Tuning a nanobody against a Helicobacter pyrophosphokinase

This site asks a binder to do two kinds of chemistry at once. Leucines, isoleucines and aromatic rings offer greasy surface to cover, while nearby charges, amides and backbone groups need polar partners or access to water. The target is a Helicobacter folate pathway enzyme, 2-amino-4-hydroxy-6-hydroxymethyldihydropteridine diphosphokinase, and the binder is a 124-residue nanobody. All structures and binding effects here are model predictions, not experimental findings.

Target sequence: MRKLVLTRFFPYTTSSPKRLRNCFMLGIGGNLGDCLKRFESLFCKIIKDSRFVVLSTSPIYRNPAFGYVHQEDFWNATMQVSTNCGVVEVFRMIFYWERCFGRGRKREFKNAPRTLDVDLLWFNEMRLERRYLNLPHPQWSKRESVLIPLQYQNIL

Starting nanobody: EVQLVESGGGLVQPGGSLRLSCAASGRISSNSANGWYRQAPGKGRELVAGIFSRVGLSGYADSVKGRFTISRDNAKNTLYLQMNSLRPEDTAVYYCAFNQLRGGSGPFGIENYWGQGTLVTVSS

In silico complex, binder last:
């Protein structure tokens, strides 16, 4: 039912832990299509971008969808990344990453199936309350989809 | 405050079996994530199997799937790893870990508790 899924890049710990000026944690998720492949493609895209250093990732948490006929299991993981970019640039990159791996730009309704969902869980020790961005993410410590994978992550 | 003691390692021939145990003492959160990790010489520590008993969650690295079984006895606060069909590449120091959230902390609040490790050698 619920599963912890271990892959080549989930969990991951860098052998060269170089910390840049800033460090942030992503929550990633999806429940449509090949989520495992999509998570690994995202990992590869970020690690190849010279602005970012992936420090670690969690294993993948597979949670059965609660509800009905056409819902697939939800897949979640967390990723720790270091960068010299500021929080605004990181937030823009999150939208970019979602677009790279999404089916489309716009969902038809709330809670529609998603190909990739990327949340910024925290950025350094920053506290921010904005209409479109709250840090730390207000639900990070209340959701099993974050707490369980996070506890298996070697956070550097 | 939490202490972990691994046991059950040793020398075994290929195809053999071992059962590792990890006894935990002290206060353990009901929301702790538990795992067995291994570290071969010259390599990093890797997660081999994980269990989160409160929700019936378990998972395994591909290299051990079908051969290893993780379990936990909640009454005894003991984590087990049953290792069957052992191969020479399973040779490593095996560590148990109990990871739990610190209550009410900020963005980070995970306490990591590790044992001292138990050596498993698979060789003729």
């Amino acid at each position: 039912m619920r599963k912890l899924v271990l892959t080549r890049f989930f969990p991951y710990t860098t052998s060269s832990p170089k910390r840049l000026r800033n460090c942030f944690m992503l929550g990633i998720g999806g429940n449509l299509g090949d989520c495992l492949k999509r998570f690994e493609s995202l990992f590869c895209k970020i690690i190849k971008d010279s602005r970012f250093v992936v420090l670690s990732t969690s294993p993948i948490y597979r949670n059965p969808a609660f509800g009905y006929v056409h819902q697939e299991d939800f897949w979640n993981a967390t990723m720790q990344v270091s960068t010299n970019c500021g929080v605004v640039e990181v937030f823009r990159m999150i939208f970019y990453w979602e677009r790279c791996f999404g089916r489309g730009r716009k969902r038809e309704f709330k809670n529609a199936p998603r190909t990739l969902d990327v949340d910024l869980l925290w950025f350094n020790e920053m506290r921010l309350e904005r209409r479109y961005l709250n840090l730390p993410h207000p639900q990070w410590s209340k959701r099993e989809s974050v707490l369980i994978p996070l506890q298996y992550q070697n956070i550097l | 405050e939490v202490q972990l003691v691994e046991s059950g390692g040793g020398l075994v021939q290929p195809g053999g079996s071992l059962r590792l145990s990890c006894a935990a003492s002290g206060r353990i959160s009901s929301n702790s994530a538990n795992g067995w990790y291994r570290q071969a010489p010259g390599k990093g520590r890797e997660l081999v199997a994980g269990i989160f008993s409160r929700v019936g969650l378990s998972g395994y690295a591909d290299s051990v799937k079908g051969r290893f079984t993780i379990s936990r006895d909640n009454a005894k606060n003991t984590l087990y790893l049953q290792m069957n069909s052992l191969r020479p590449e399973d040779t490593a120091v095996y560590y148990c870990a109990f990871n739990q959230l610190r209550g009410g902390s900020g963005p980070f609040g995970i306490e990591n508790y590790w044992g001292q490790g138990t050596l498993v050698t698979v060789s003729s």

Numbering runs sequentially along each chain, without an antibody scheme. In the starting model, the nanobody's CDR2 lay along the target's N-terminal strand, CDR1 met a helix bearing Q151 and Y152, and CDR3 reached toward the target's W122. A script chose the mutations, all in the nanobody, and each mutant was compared with the current lead, initially the starting design.

1. S58M and Q100Y changed a CDR2 serine whose backbone hydrogen-bonded to that of target L4, and a CDR3 glutamine that grazed target Q151. The pair was predicted to be neutral and was not kept. M58 retained the bond and Y100 still only grazed Q151, so the extra bulk apparently found nothing useful to cover.

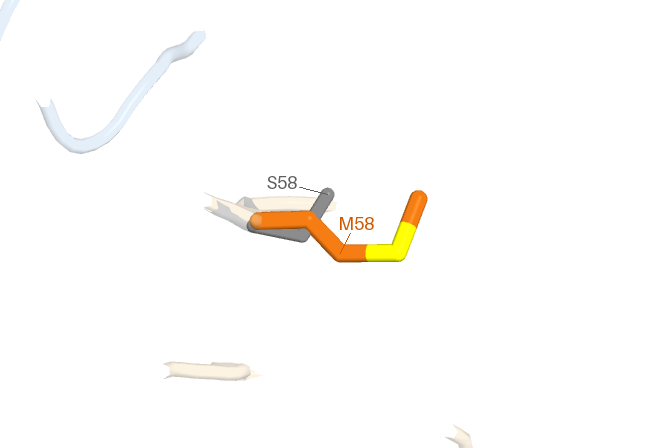
S58M, with no target residue near enough to draw; close-ups show old side chains in gray, new ones in orange and target residues in blue. Throughout, dashed lines are the polar contacts of just the one model drawn; the text counts only contacts that most of the models share.

2. V55K and I110L altered a CDR2 valine resting on target R2 and a CDR3 isoleucine lying against target L150 and Q151. The modelled interface deteriorated sharply, leaving no reliable pose. Lysine may have been repelled by the arginine, or leucine's different branching may have fitted poorly.

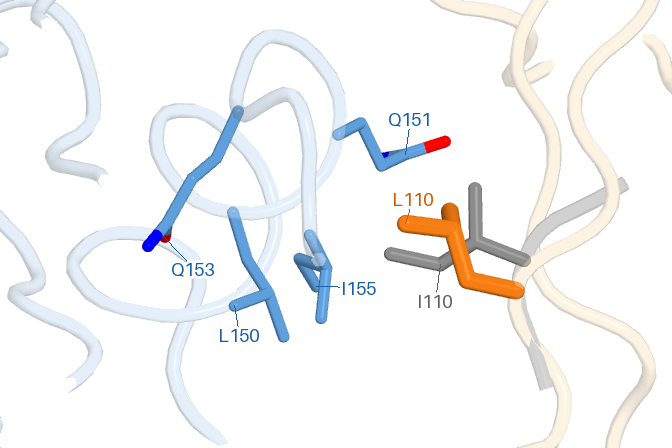
I110L with target L150, Q151, Q153 and I155.

3. G35Q and L101F enlarged a CDR1 glycine with no consistent target contact and a CDR3 leucine touching target L147. This mutant underperformed badly in silico and could not be placed with confidence. Crowding, either within the nanobody or against the target helix, is a plausible cause.

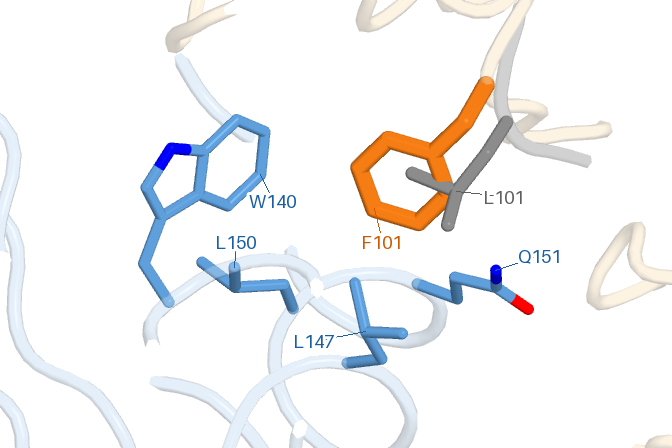
L101F with target W140, L147, L150 and Q151.

4. S105V and N112S replaced two polar CDR3 residues, neither in steady contact with the target. The modelled interface improved, and this mutant became the current lead. V105 now rested on target P136, while S112 stayed out of contact. A small hydrophobe against a proline ring is a reasonable explanation, although the mutations were not tested separately.

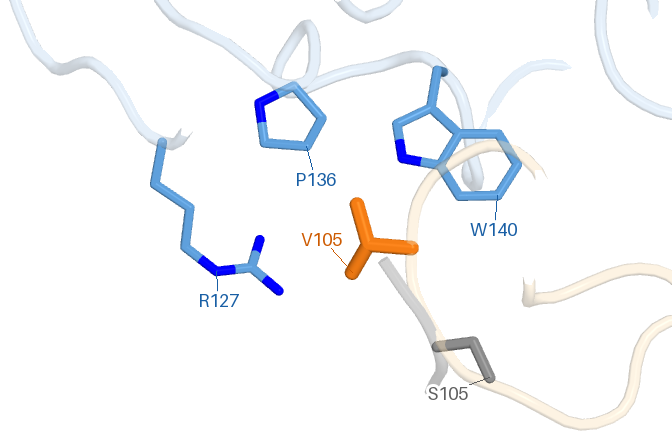
S105V with target R127, P136 and W140, the old binder laid onto the new pose.

5. L57F and F108K changed a CDR2 leucine nestled among target R2, K3, L4 and Y61, and a CDR3 phenylalanine that had touched target W122 at the start but had no steady contact in the current lead. The combination was predicted to be strongly deleterious. No trustworthy pose emerged. A rigid ring may not fit the leucine's niche, and lysine would bring charge near a largely nonpolar patch.

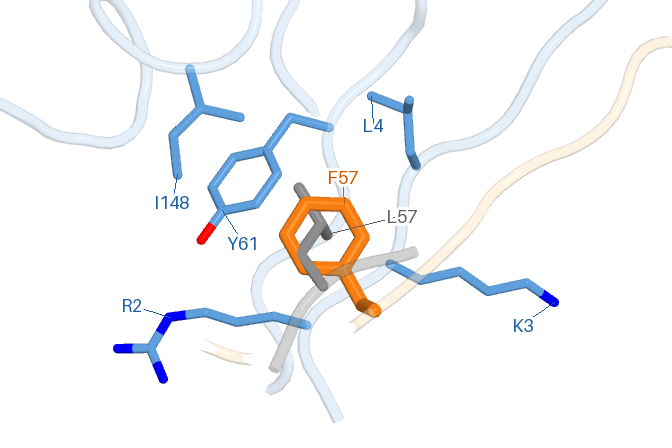
L57F with target R2, K3, L4, Y61 and I148.

6. G56M and G59Y added side chains to two CDR2 glycines, the first brushing target R2 and the second target L4 and L6. The mutant underperformed in silico. It adopted a different pose, with M56 grazing target E125 and Y59 against target W140, S141 and L147. These contacts reflected a relocated binder, perhaps because the original arrangement lacked room for the added bulk.

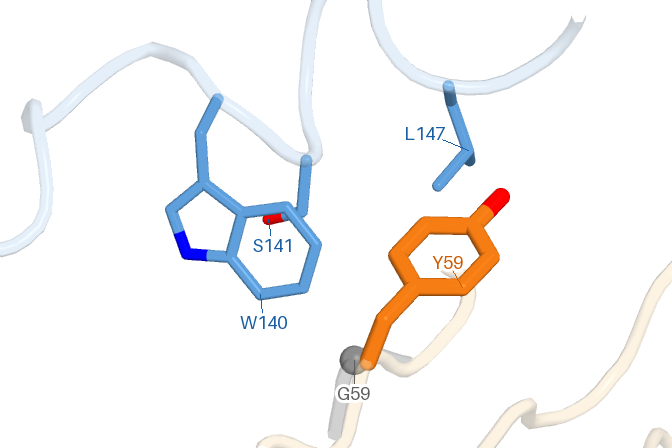
G59Y with target W140, S141 and L147, the old binder laid onto the new pose.

7. I51V and P107I involved a CDR2 isoleucine whose backbone hydrogen-bonded to target Y152 and a CDR3 proline set against target W122. The modelled interface deteriorated markedly. V51 kept its bond, but I107 only skimmed target W140, and the backbone bond from nanobody N34 to Y152 disappeared. Proline may have both shaped the loop and supplied a compact face for the tryptophan.

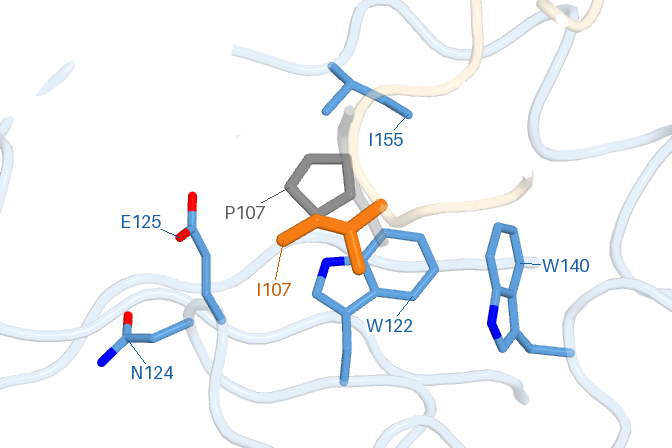
P107I with target W122, N124, E125, W140 and I155.

8. V55I and F108L made conservative swaps at the valine on target R2 and the phenylalanine then lacking a steady partner. Together they were predicted to be deleterious. I55 reached target Y61 as well as R2, and L108 made no lasting contact. The contacts do not explain the decline.

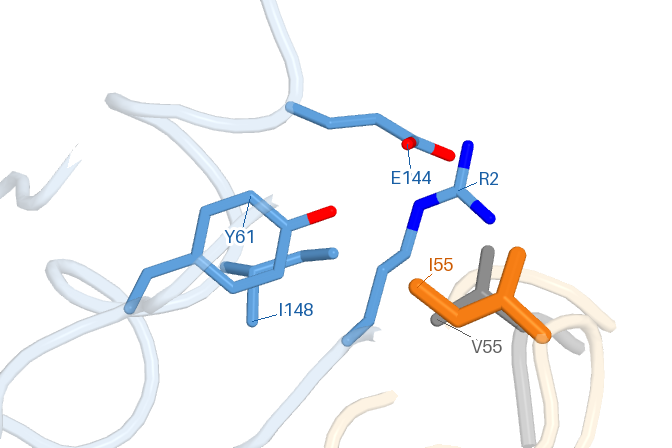
V55I with target R2, Y61, E144 and I148.

9. N34K and N99L replaced two asparagines. N34 in CDR1 bonded through its backbone to target Y152, while N99 in CDR3 lay against target Q151 and hydrogen-bonded to its backbone. The mutant fell far short of the current lead in silico, with no dependable pose. A buried charge at 34 or a bulky hydrophobe at 99 could have disturbed the fit around the helix.

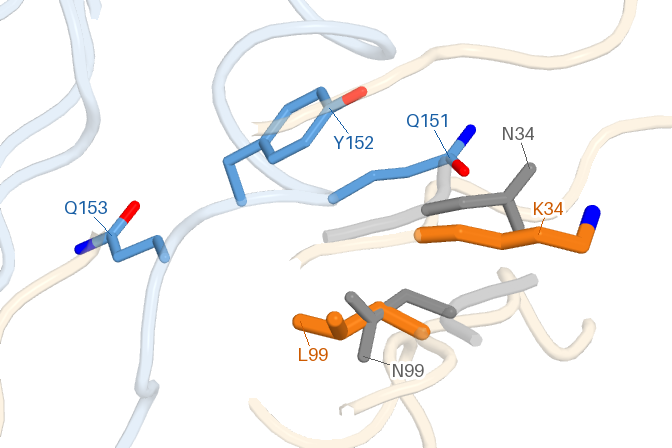
N99L and N34K with target Q151, Y152 and Q153.

10. L57M and P107F revisited the leucine among target R2, K3, L4 and Y61 and the proline on target W122. The predicted effect was severely deleterious, and the binder's placement became uncertain. Each position had now featured in two large declines, suggesting that both native shapes mattered, though neither was changed alone.

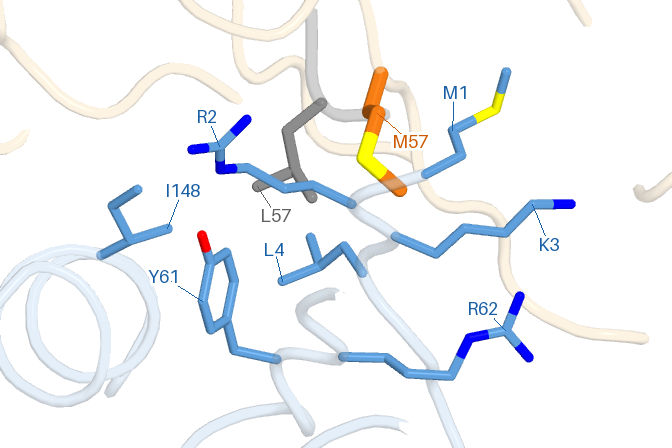
L57M with target M1, R2, K3, L4, Y61, R62 and I148, the variant laid onto the earlier design's pose.

11. G56N and G106P replaced a CDR2 glycine grazing target R2 and a CDR3 glycine grazing target W122 and W140. This mutant outperformed the current lead in silico and took its place. N56 made only light contact with target M1 and R2, whereas P106 settled against target W122, P136 and W140. Proline may have stiffened the loop while covering these rings, though a contribution from N56 cannot be excluded.

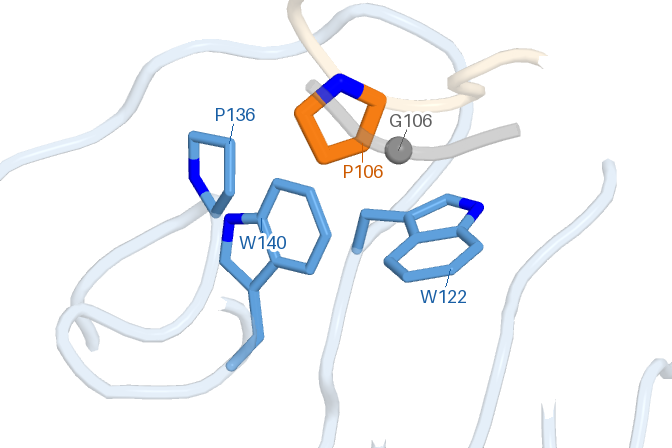
G106P with target W122, P136 and W140.

12. N31T and G50F changed a CDR1 asparagine, by then only brushing target Q151, and a CDR2 glycine lightly touching target L4 and Y152. The modelled interface deteriorated drastically, and no convincing pose remained. The glycine's faint contacts may have marked a tight space that could not accept a phenyl ring.

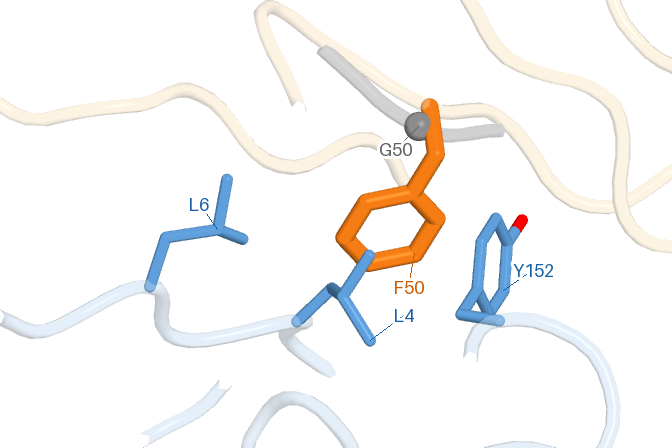
G50F with target L4, L6 and Y152, the variant laid onto the earlier design's pose.

13. I51L and F52A altered neighbors in CDR2, one backbone-bonded to target Y152 and the other covering target I148. The pair was predicted to be deleterious. L51 preserved the bond, but A52 merely grazed Y152, and nanobody R54 lost its salt bridge to target E144. Removing the ring probably uncovered I148 and may have loosened the loop carrying the arginine.

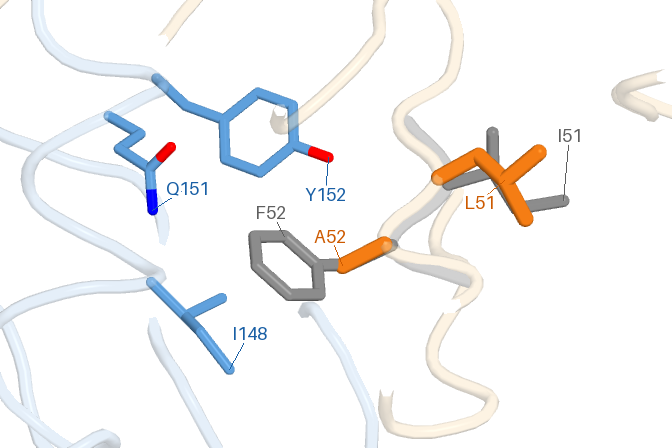
F52A and I51L with target I148, Q151 and Y152.

14. S53E and N99G changed a CDR2 serine without a steady partner and the asparagine that touched target Q151 and bonded to its backbone. The combination was predicted to be beneficial and became the current lead. E53 made no consistent contact, G99 barely reached Q151, and nanobody V55 gained contact with target I148. The hydrogen bond was evidently dispensable here. Glycine may have let the binder settle where leucine had crowded it, but an indirect effect of E53 is also possible.

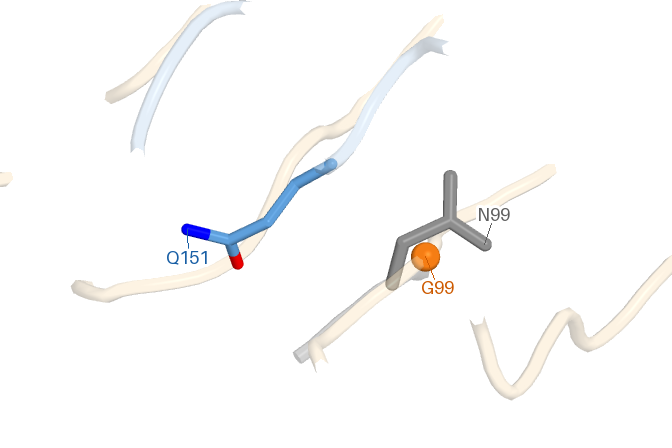
N99G with target Q151.

15. N34Y and F108I replaced the asparagine backbone-bonded to target Y152 and the phenylalanine, which now lay against target W122 and L150. The mutant performed about equally in silico, so the current lead stayed. Y34 kept the bond, I108 touched target W122 and W140, and nanobody P107 gained target N124. One set of contacts seems to have substituted for another. The tolerance of tyrosine also argued against size alone being a problem at 34.

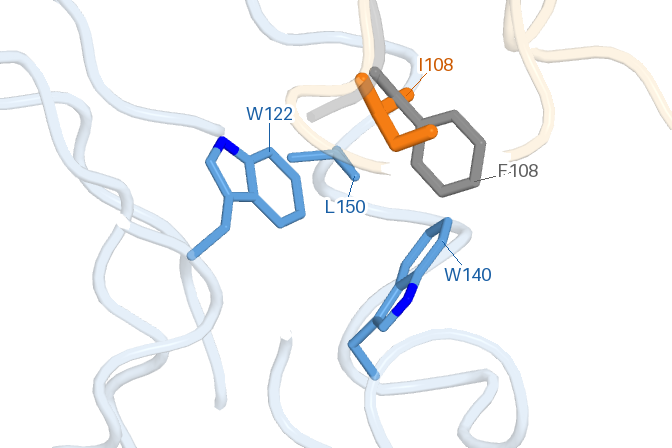
F108I with target W122, W140 and L150.

16. G50P and N56D changed the glycine skimming target L4 and Y152 and the asparagine skimming target M1 and R2. The modelled interface deteriorated greatly. P50 pressed against L4 and Y152, while D56 only brushed R2. Nanobody S58 gained a backbone bond to target R2 and F108 met target E125, but nanobody K65 came near the like charge of target K3. Nanobody L47, V55 and L101 lost contact with target P11, I148 and Q151, respectively. Filling the space at 50 may have levered the interface out of position.

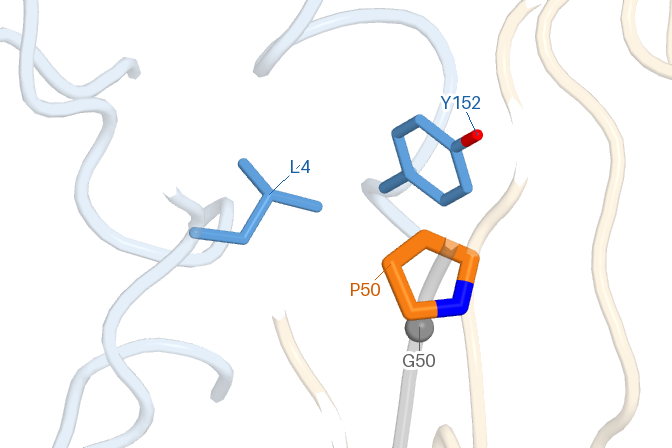
G50P with target L4 and Y152.

17. I51L and S58F changed two CDR2 residues that bonded through their backbones, to target Y152 and L4 respectively. The pair was predicted to be neutral and was not carried forward. Both bonds survived, as might be expected of interactions that do not use the side chain.

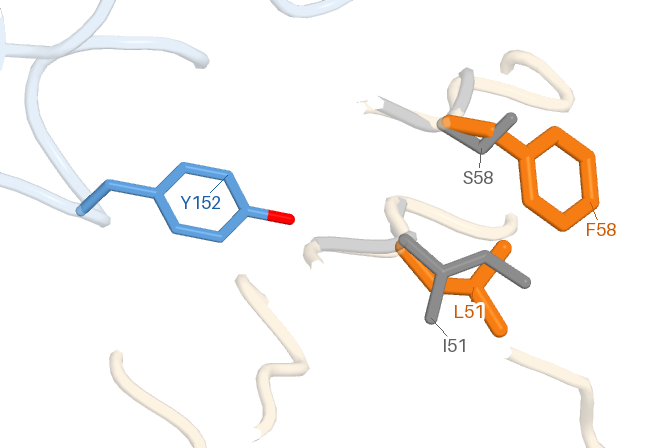
S58F and I51L with target Y152.

18. N31V and I51L replaced the asparagine brushing target Q151 and the isoleucine backbone-bonded to target Y152. The mutant underperformed in silico and was set aside. Both contacts persisted, but nanobody V55 lost target I148. Because I51L had been tolerated alongside S58F, suspicion falls on N31V, although its local contacts offer no explanation.

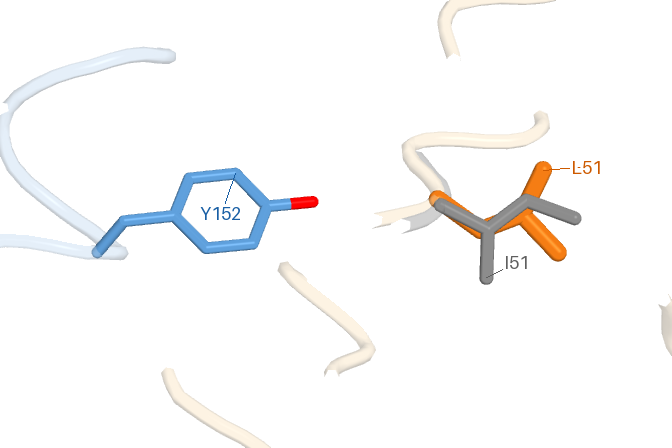
I51L with target Y152.

The best design was mutant 14, carrying S53E, G56N, N99G, S105V, G106P and N112S. It far outperformed the starting nanobody in silico, and its interface was predicted with confidence.

Final nanobody: EVQLVESGGGLVQPGGSLRLSCAASGRISSNSANGWYRQAPGKGRELVAGIFERVNLSGYADSVKGRFTISRDNAKNTLYLQMNSLRPEDTAVYYCAFGQLRGGVPPFGIESYWGQGTLVTVSS

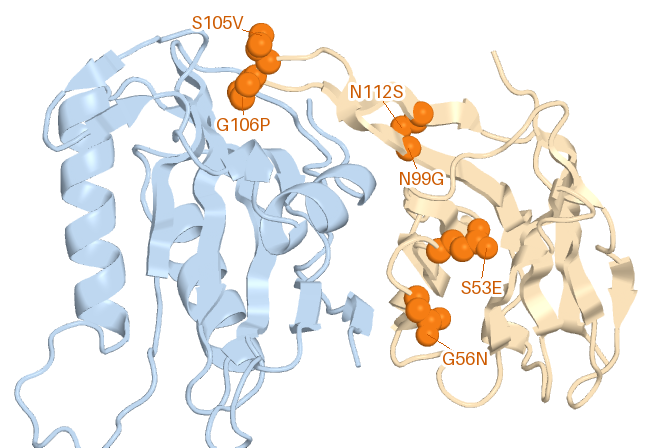
The final complex, with the target in pale blue, the binder in pale orange and side chains that differ from the start as orange spheres.

For this target, the predictions favor a binder anchored by backbone hydrogen bonds, from nanobody positions 34 and 51 to target Y152 and from 58 to target L4. Those positions accepted some other side chains. Around them, the models favor well-fitted nonpolar groups: nanobody L57 on the target's N-terminal strand and Y61, L47 on target L6 and P11, F52 and V55 over target I148, and A33, L101 and I110 around target Q151. Nanobody R54 supplies a positive partner for target E144. At target W122, the preferred arrangement is prolines at nanobody positions 106 and 107, followed by a hydrophobe such as phenylalanine or isoleucine.

Since every mutation came in a pair, preferences at single positions remain inferences. With that caution, the predictions favor glycine at nanobody positions 50 and 99 and asparagine at 31. They argue against added bulk at 35, 59 or 101, lysine at 34, 55 or 108, and replacing F52, L57 or P107.